Scientist: The target is an antibiotic biosynthesis monooxygenase from Alphaproteobacteria, possibly just one domain. The site combines a loop with two helical stretches, and the binder is an antibody Fv.

Target sequence: MTAHIIETVTFRLEDGVSKQRFLETVAASTEFIKNRPGFIARRLSCGEDGTWVEHIEWATLEAAQSAAAALPKTESVRPFLDCINGPSAVLRHSVLAVSA

Starting Fv: VH: EVQLQQSGPELVKPGASVKMSCKASGYSLTDSVMHWVKQKPGQGLEWIGYINPENGKTKYNEKFKGKATLTSDKSSSTAYMELSSLTSEDSAVYYCARDHLFDYWGQGTLVTVSA VL: DIVMTQSPATLSVTPGDRVSLSCRASQSNIHSNHWYRQKSHESPRLLIKYTTQLQSGIPSRFSGSGSGSDFTLSINSVEPEDVGVYYCQNRRGGSFTFGSGTKLEIK

Backbone model:
Amino acid sequence: MTAHIIETVTFRLEDGVSKQRFLETVAASTEFIKNRPGFIARRLSCGEDGTWVEHIEWATLEAAQSAAAALPKTESVRPFLDCINGPSAVLRHSVLAVSA
Amino acid sequence: EVQLQQSGPELVKPGASVKMSCKASGYSLTDSVMHWVKQKPGQGLEWIGYINPENGKTKYNEKFKGKATLTSDKSSSTAYMELSSLTSEDSAVYYCARDHLFDYWGQGTLVTVSA
Amino acid sequence: DIVMTQSPATLSVTPGDRVSLSCRASQSNIHSNHWYRQKSHESPRLLIKYTTQLQSGIPSRFSGSGSGSDFTLSINSVEPEDVGVYYCQNRRGGSFTFGSGTKLEIK
Repeated sequence: MTAHIIETVTFRLEDGVSKQRFLETVAASTEFIKNRPGFIARRLSCGEDGTWVEHIEWATLEAAQSAAAALPKTESVRPFLDCINGPSAVLRHSVLAVSA
Repeated sequence: EVQLQQSGPELVKPGASVKMSCKASGYSLTDSVMHWVKQKPGQGLEWIGYINPENGKTKYNEKFKGKATLTSDKSSSTAYMELSSLTSEDSAVYYCARDHLFDYWGQGTLVTVSA
Repeated sequence: DIVMTQSPATLSVTPGDRVSLSCRASQSNIHSNHWYRQKSHESPRLLIKYTTQLQSGIPSRFSGSGSGSDFTLSINSVEPEDVGVYYCQNRRGGSFTFGSGTKLEIK
């Protein structure tokens, strides 16, 4: 019996990168993520302080970890990754306890 | 459709200041940062700094701190750069360019510092 | 600060030649590199973004590659209109750096 996994990533954009330019890069990352085995849902949001939150639901931890390993090797998402301040990114995995 | 129209050439004396403009059209000025770039005659491109018109935040190349001041005016869709305490080393063409990609450039403003 | 060294400084070629322009960063772990061409008496123009992607309106004879600290702009078959100075650009820590430039001439 396998519980779904929630992946959260909080991050900031690199200095000089606008919200609108970043959003233009997201389409390729969506195509990458939705085609990964075990993908269920993605939500990407931005707070007033400029902190972004990735929220991705996966069928298993293995699926989430495999996608995370493949992401930096995927040429089509290079613009998306280029816009993100890597040191600011905090990734966490948790077991889905309640979905409403 | 995006255009960056810069102010005309400036002939100035050493020790003076000059303020030049970069008027944006075809997009909202606050949708991206505005960079400024120096190019001396026959030489390469040197990044001066940027301003984020949405919130006024600036970032400068250390070489230009104290020399260049970047501002913007949302209502006129215009970014500005002021150069102070001019010397002959400041004679150059100055470009504005949009976004972290520098995807659109103004036509340049020639500044000539002459005694 | 990043220093971007381009080589060669000048490249003289015949139309139809395949050429490669090198851009080397003084530090590694550069995510992306961007390329610009400046024709005489004109503003620079973006050619390649994010290391490998053609900007809209740029001919397919242009291509980019590289990673780490080494980046290359290639022109499959040089045309007379390609004369100009080519600059690479990278950023780190919110600072932006242009390379030293490569002048492309037609022999």

Colleague: All structures and binding changes here are computed predictions, not measurements. Numbering is sequential along each chain. Binder residues carry VH or VL; the rest are the target's.

Scientist: The first round tries VL H31F + VL Y50F. Which binds more strongly, variant or parent sequence?

Colleague: The parent sequence, by prediction. VL H31 loses its backbone hydrogen bond to R78, which phenylalanine only grazes. VL F50 keeps the tyrosine's packing against P79 and D82.

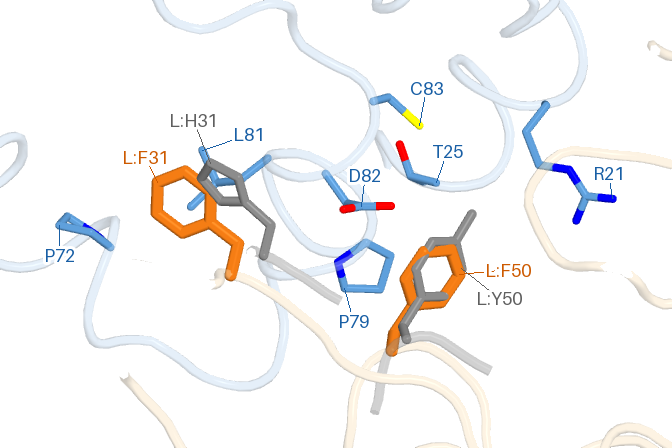
VL Y50F + VL H31F near P79 and D82, with old side chains gray, new ones orange and target residues blue. Each close-up shows one of several predicted models, with close polar atoms joined by dashes; the text follows the consensus of the predictions, so the two can differ.

Scientist: Does VL I30R increase binding, decrease it or leave it unchanged?

Colleague: Predicted binding increases, so this becomes the parent sequence. Isoleucine has no steady contact, and arginine only brushes E14, D82, G86 and P87. The benefit may be indirect: neighboring VL H31 trades its R78 hydrogen bond for one with E14.

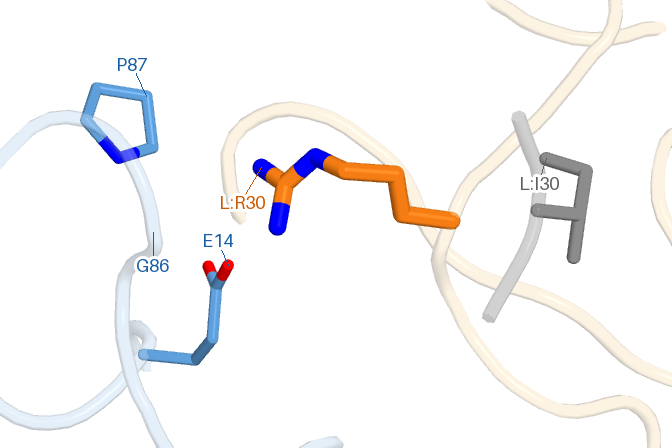
VL I30R with E14, G86 and P87.

Scientist: What does VH S32Y bring?

Colleague: Nothing, in predicted binding. Serine hardly reaches the target, while tyrosine packs against S18, Q20 and R21 and hydrogen-bonds to E24. These added contacts bring no clear gain, so the parent sequence stays.

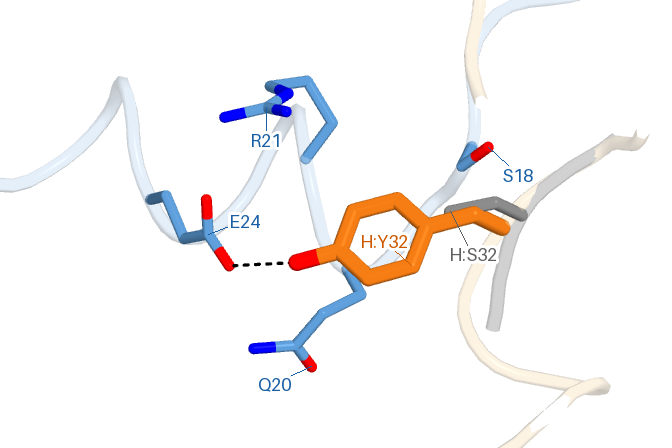
VH S32Y with S18, Q20, R21 and E24.

Scientist: How does VH D31F + VH Y50R + VH D99S + VL Y50V alter the interaction?

Colleague: The predicted interaction is greatly diminished, with no reliable placement of the antibody. The original residues hold S18, G16, R21 and P79, respectively, so both ends of the site are disturbed together.

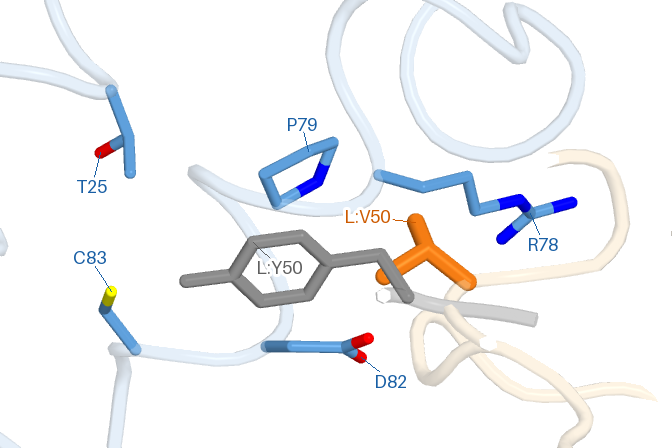
VL Y50V with R78, P79 and D82.

Scientist: How does VH D99R + VL S32D rank against the parent sequence?

Colleague: Far lower in predicted binding, and its pose is uncertain. VH D99 normally forms a salt bridge with R21, and VL S32 hydrogen-bonds to D82. Both replacements would face like charges, suggesting repulsion.

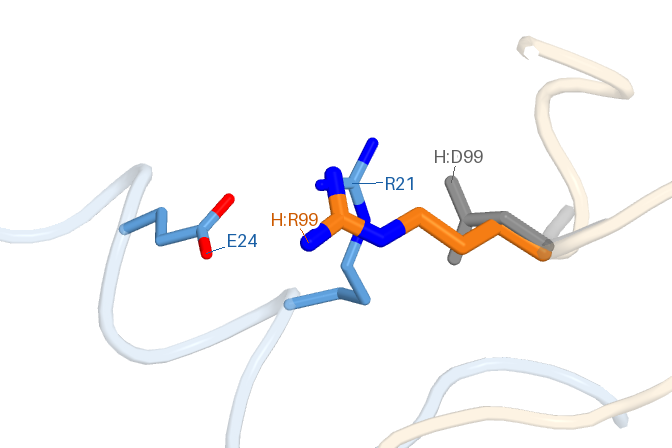
VH D99R, laid onto the parent sequence's pose, with R21 and E24.

Scientist: Classify VH V33P + VH Y50A + VH D103L + VL Q53N.

Colleague: Sharply decreased binding is predicted. Proline retains valine's G16 contact, but alanine gives up tyrosine's hold on D15 and G16, leucine loses the R21 salt bridge, and asparagine scarcely reaches P79. Any of these losses could contribute.

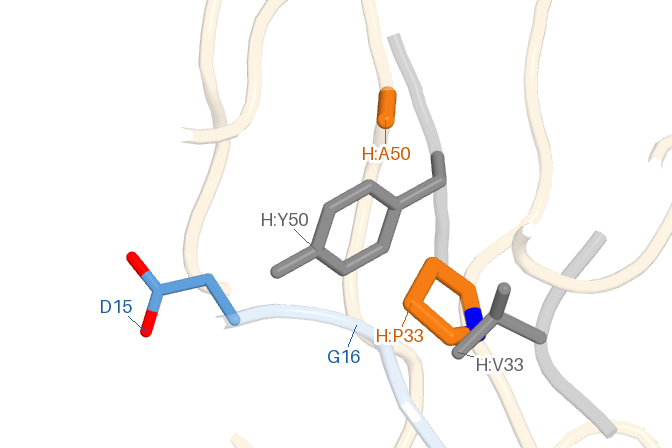
VH V33P + VH Y50A with D15 and G16.

Scientist: Your short verdict on VH L101R + VL S32Y?

Colleague: A steep predicted decline, with no dependable pose. Leucine only skims R21, where arginine might be repelled. Tyrosine may be too bulky for the spot where serine hydrogen-bonds to D82.

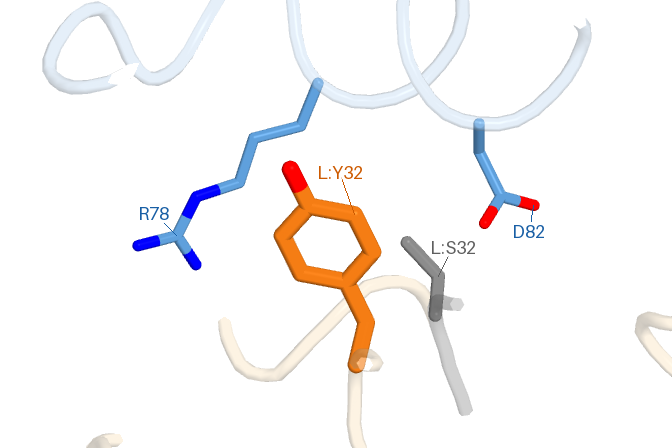
VL S32Y with R78 and D82.

Scientist: What does VH V33Y + VL H31T do to the interaction?

Colleague: It enhances the modelled interaction, and both changes carry forward. Valine touches only G16, whereas tyrosine spreads across G16, V17 and S18. Threonine gives up histidine's E14 hydrogen bond. Broader loop coverage plausibly helps, though neither change is tested alone.

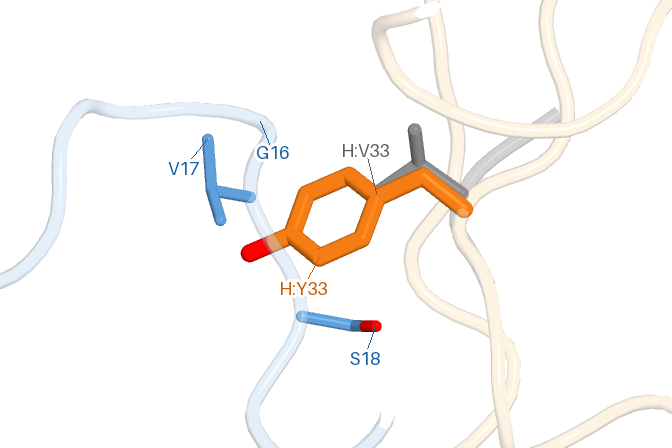
VH V33Y with G16, V17 and S18.

Scientist: Which is stronger, VH S32T + VH Y50T or the parent sequence?

Colleague: The prediction heavily favors the parent sequence. VH S32's packing against R21 gives way to a faint S18 contact, and VH T50 loses G16. Threonine is probably too short to replace the ring there.

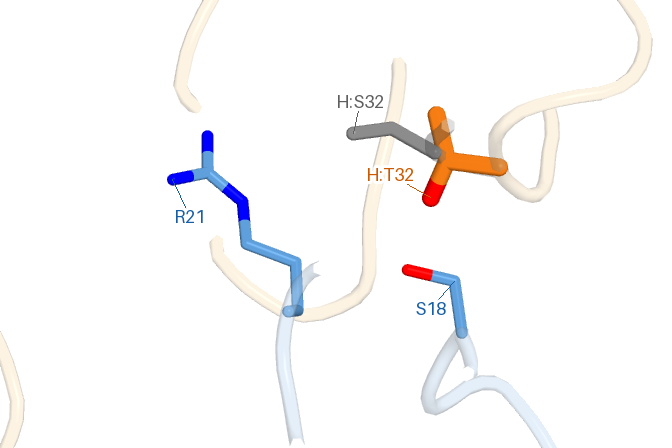
VH S32T with S18 and R21.

Scientist: Is binding up, down or unchanged with VL N29T + VL S95V?

Colleague: Essentially unchanged in the prediction, so neither is kept. Neither position holds the target steadily before or after, which may explain the tolerance.

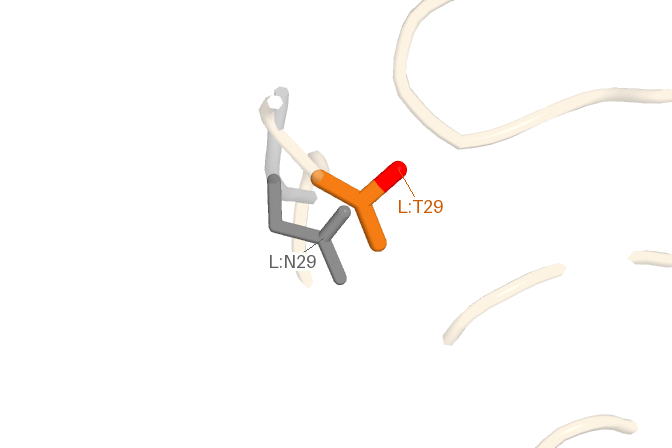
VL N29T, with no target residue close enough to draw.

Scientist: Briefly, what is the effect of VH S32Y + VH Y33F + VL T31H + VL T52S?

Colleague: None to speak of in predicted binding; the parent sequence stays. VH Y32 and VL H31 gain hydrogen bonds to E24 and E14, while VL S52 loses threonine's to E75. Phenylalanine covers the same loop residues as tyrosine, suggesting that packing needs no hydroxyl.

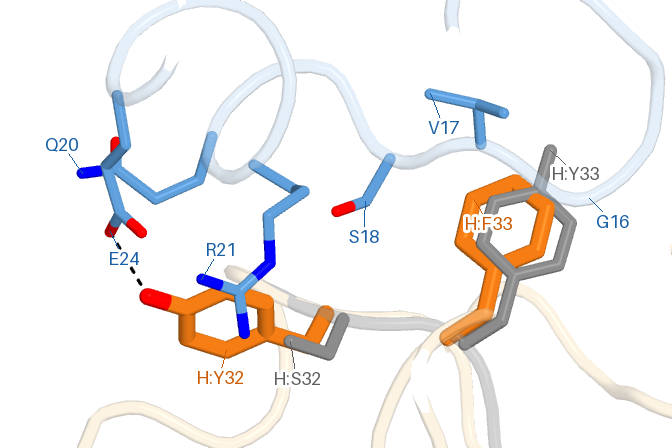
VH Y33F + VH S32Y with G16, V17, S18, R21 and E24.

Scientist: How does VL T52S alone affect the interaction?

Colleague: It leaves the predicted strength about the same and isn't adopted. This time serine keeps the hydrogen bond to E75, so threonine's methyl seems dispensable.

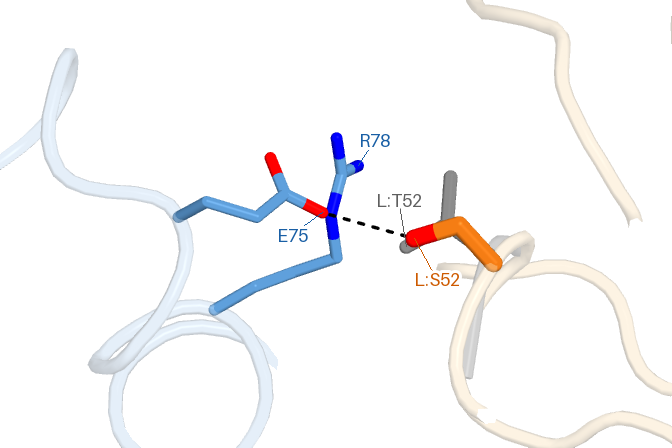
VL T52S with E75 and R78.

Scientist: Rank VH S32Y + VH H100Y + VL T52S + VL Q53M against the parent sequence.

Colleague: The variant is predicted to bind more strongly and becomes the parent sequence. VH Y100 extends histidine's V17 contact to R21 and C83, bridging the loop and both helices. Methionine adds S76 to glutamine's P79 contact. VH Y32 reaches E24, and VL S52 retains E75. Since those last two changes look neutral individually, the packing by VH Y100 or VL M53 may matter more, but neither is isolated.

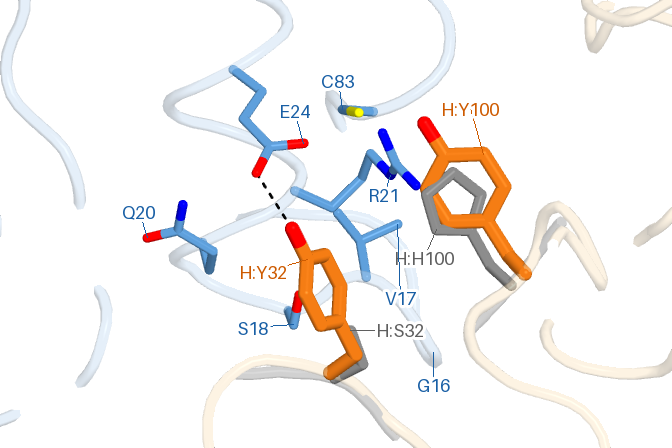
VH H100Y + VH S32Y with V17, R21, E24 and C83.

Scientist: How would you classify VL S32R + VL R91E?

Colleague: Computed binding decreases. VL R32 still hydrogen-bonds to D82, now through the target's backbone, but VL E91 loses the original arginine's bond to that backbone. An acid probably suits this acidic neighborhood poorly. The VH Y100 contact with C83 also disappears.

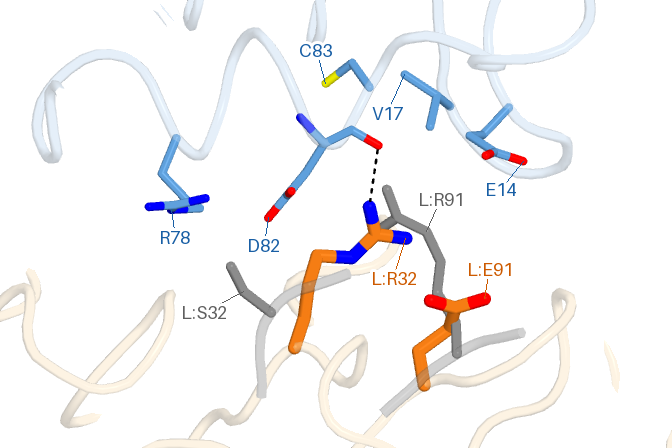
VL S32R + VL R91E with R78, D82 and C83.

Scientist: Sum up VH D99S.

Colleague: A large predicted decline. Serine still hydrogen-bonds to R21, but aspartate's salt bridge and packing are gone. This lone change suggests the negative charge is important, consistent with the earlier variants that replace it.

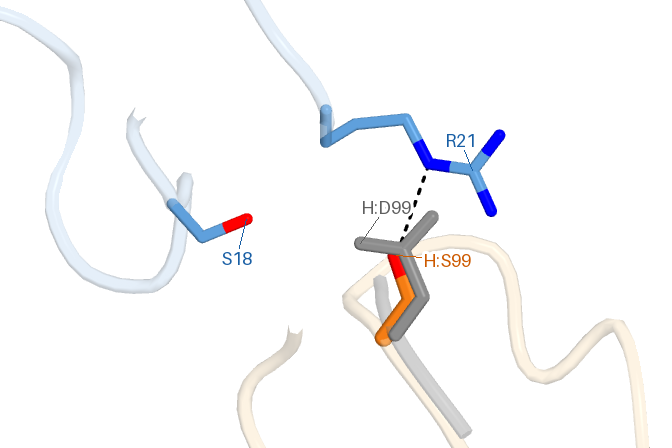
VH D99S with S18 and R21.

Scientist: How does VL R30D alter things?

Colleague: The predicted interaction is essentially unaltered, so arginine stays. It only grazes D82, and aspartate makes no steady contact. Positive charge seems unnecessary here in this parent sequence.

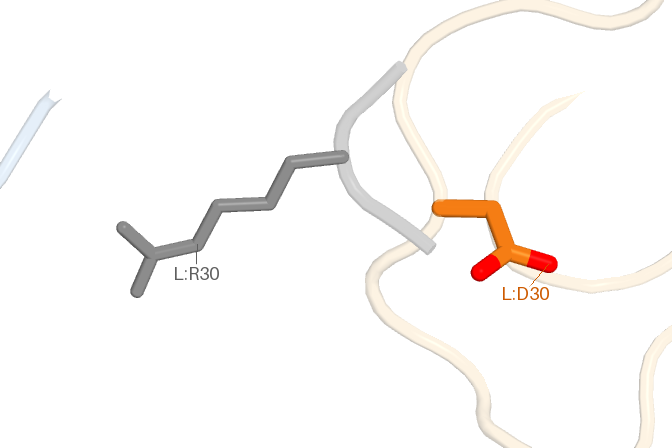
VL R30D, with no target residue close enough to draw.

Scientist: Which is stronger, VL R30Y or the parent sequence?

Colleague: Neither; the predictions look equivalent, and arginine remains. Tyrosine also finds no lasting contact. Contacts at this position don't explain the earlier gain over isoleucine.

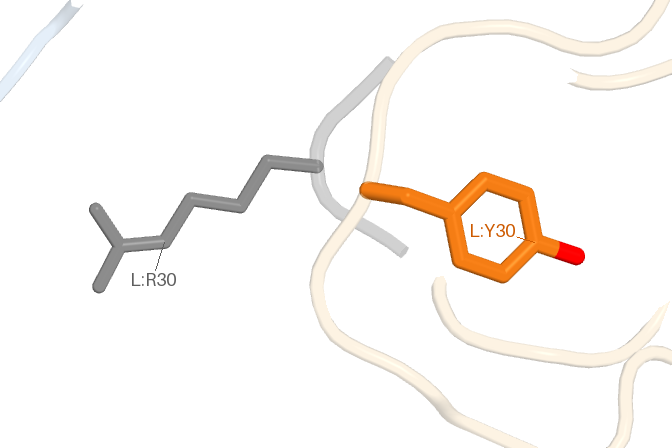
VL R30Y, with no target residue close enough to draw.

Scientist: Classify VH Y32W + VH Y50L + VL T31D + VL G93A.

Colleague: Predicted binding is decreased. Tryptophan still packs against Q20 and R21 but loses the E24 hydrogen bond, and leucine loses the one to G16's backbone. Aspartate puts a like charge beside D82, and alanine drops glycine's faint D15 contact. No single cause can be picked out.

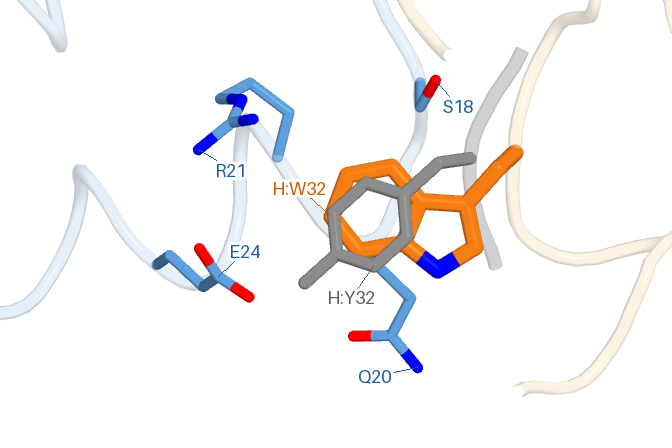
VH Y32W with S18, Q20, R21 and E24.

Scientist: Which design is best overall?

Colleague: The one from round thirteen, combining VH S32Y + VH V33Y + VH H100Y + VL I30R + VL H31T + VL T52S + VL Q53M. It is predicted to bind far better than the start, with a confidently modelled interface.

Final Fv: VH: EVQLQQSGPELVKPGASVKMSCKASGYSLTDYYMHWVKQKPGQGLEWIGYINPENGKTKYNEKFKGKATLTSDKSSSTAYMELSSLTSEDSAVYYCARDYLFDYWGQGTLVTVSA VL: DIVMTQSPATLSVTPGDRVSLSCRASQSNRTSNHWYRQKSHESPRLLIKYTSMLQSGIPSRFSGSGSGSDFTLSINSVEPEDVGVYYCQNRRGGSFTFGSGTKLEIK

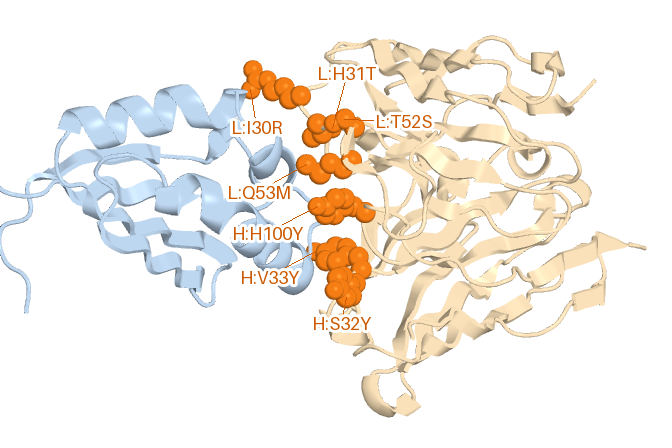
The final complex, with the target pale blue, the binder pale orange and side chains differing from the start as orange spheres.

Scientist: What does this target want from a binder?

Colleague: The predictions favor acids facing R21, most clearly at VH 99, with VH D103 forming a second salt bridge. They favor aromatic coverage of the loop and adjoining helices: VH Y33 over G16 to S18, VH Y50 at G16, and VH Y100 across V17, R21 and C83. Around D82, they favor small, polar VL S32 and the hydrogen-bond donor VL R91. VL Y50 and VL M53 cover P79, and either serine or threonine at VL 52 can meet E75. The evidence for most of these comes from combined changes.

Avoid removing the charge at VH 99, shrinking VH Y50, or placing new bases beside R21 and acids beside D82. Extra contacts alone, as with VH S32Y, need not improve predicted binding.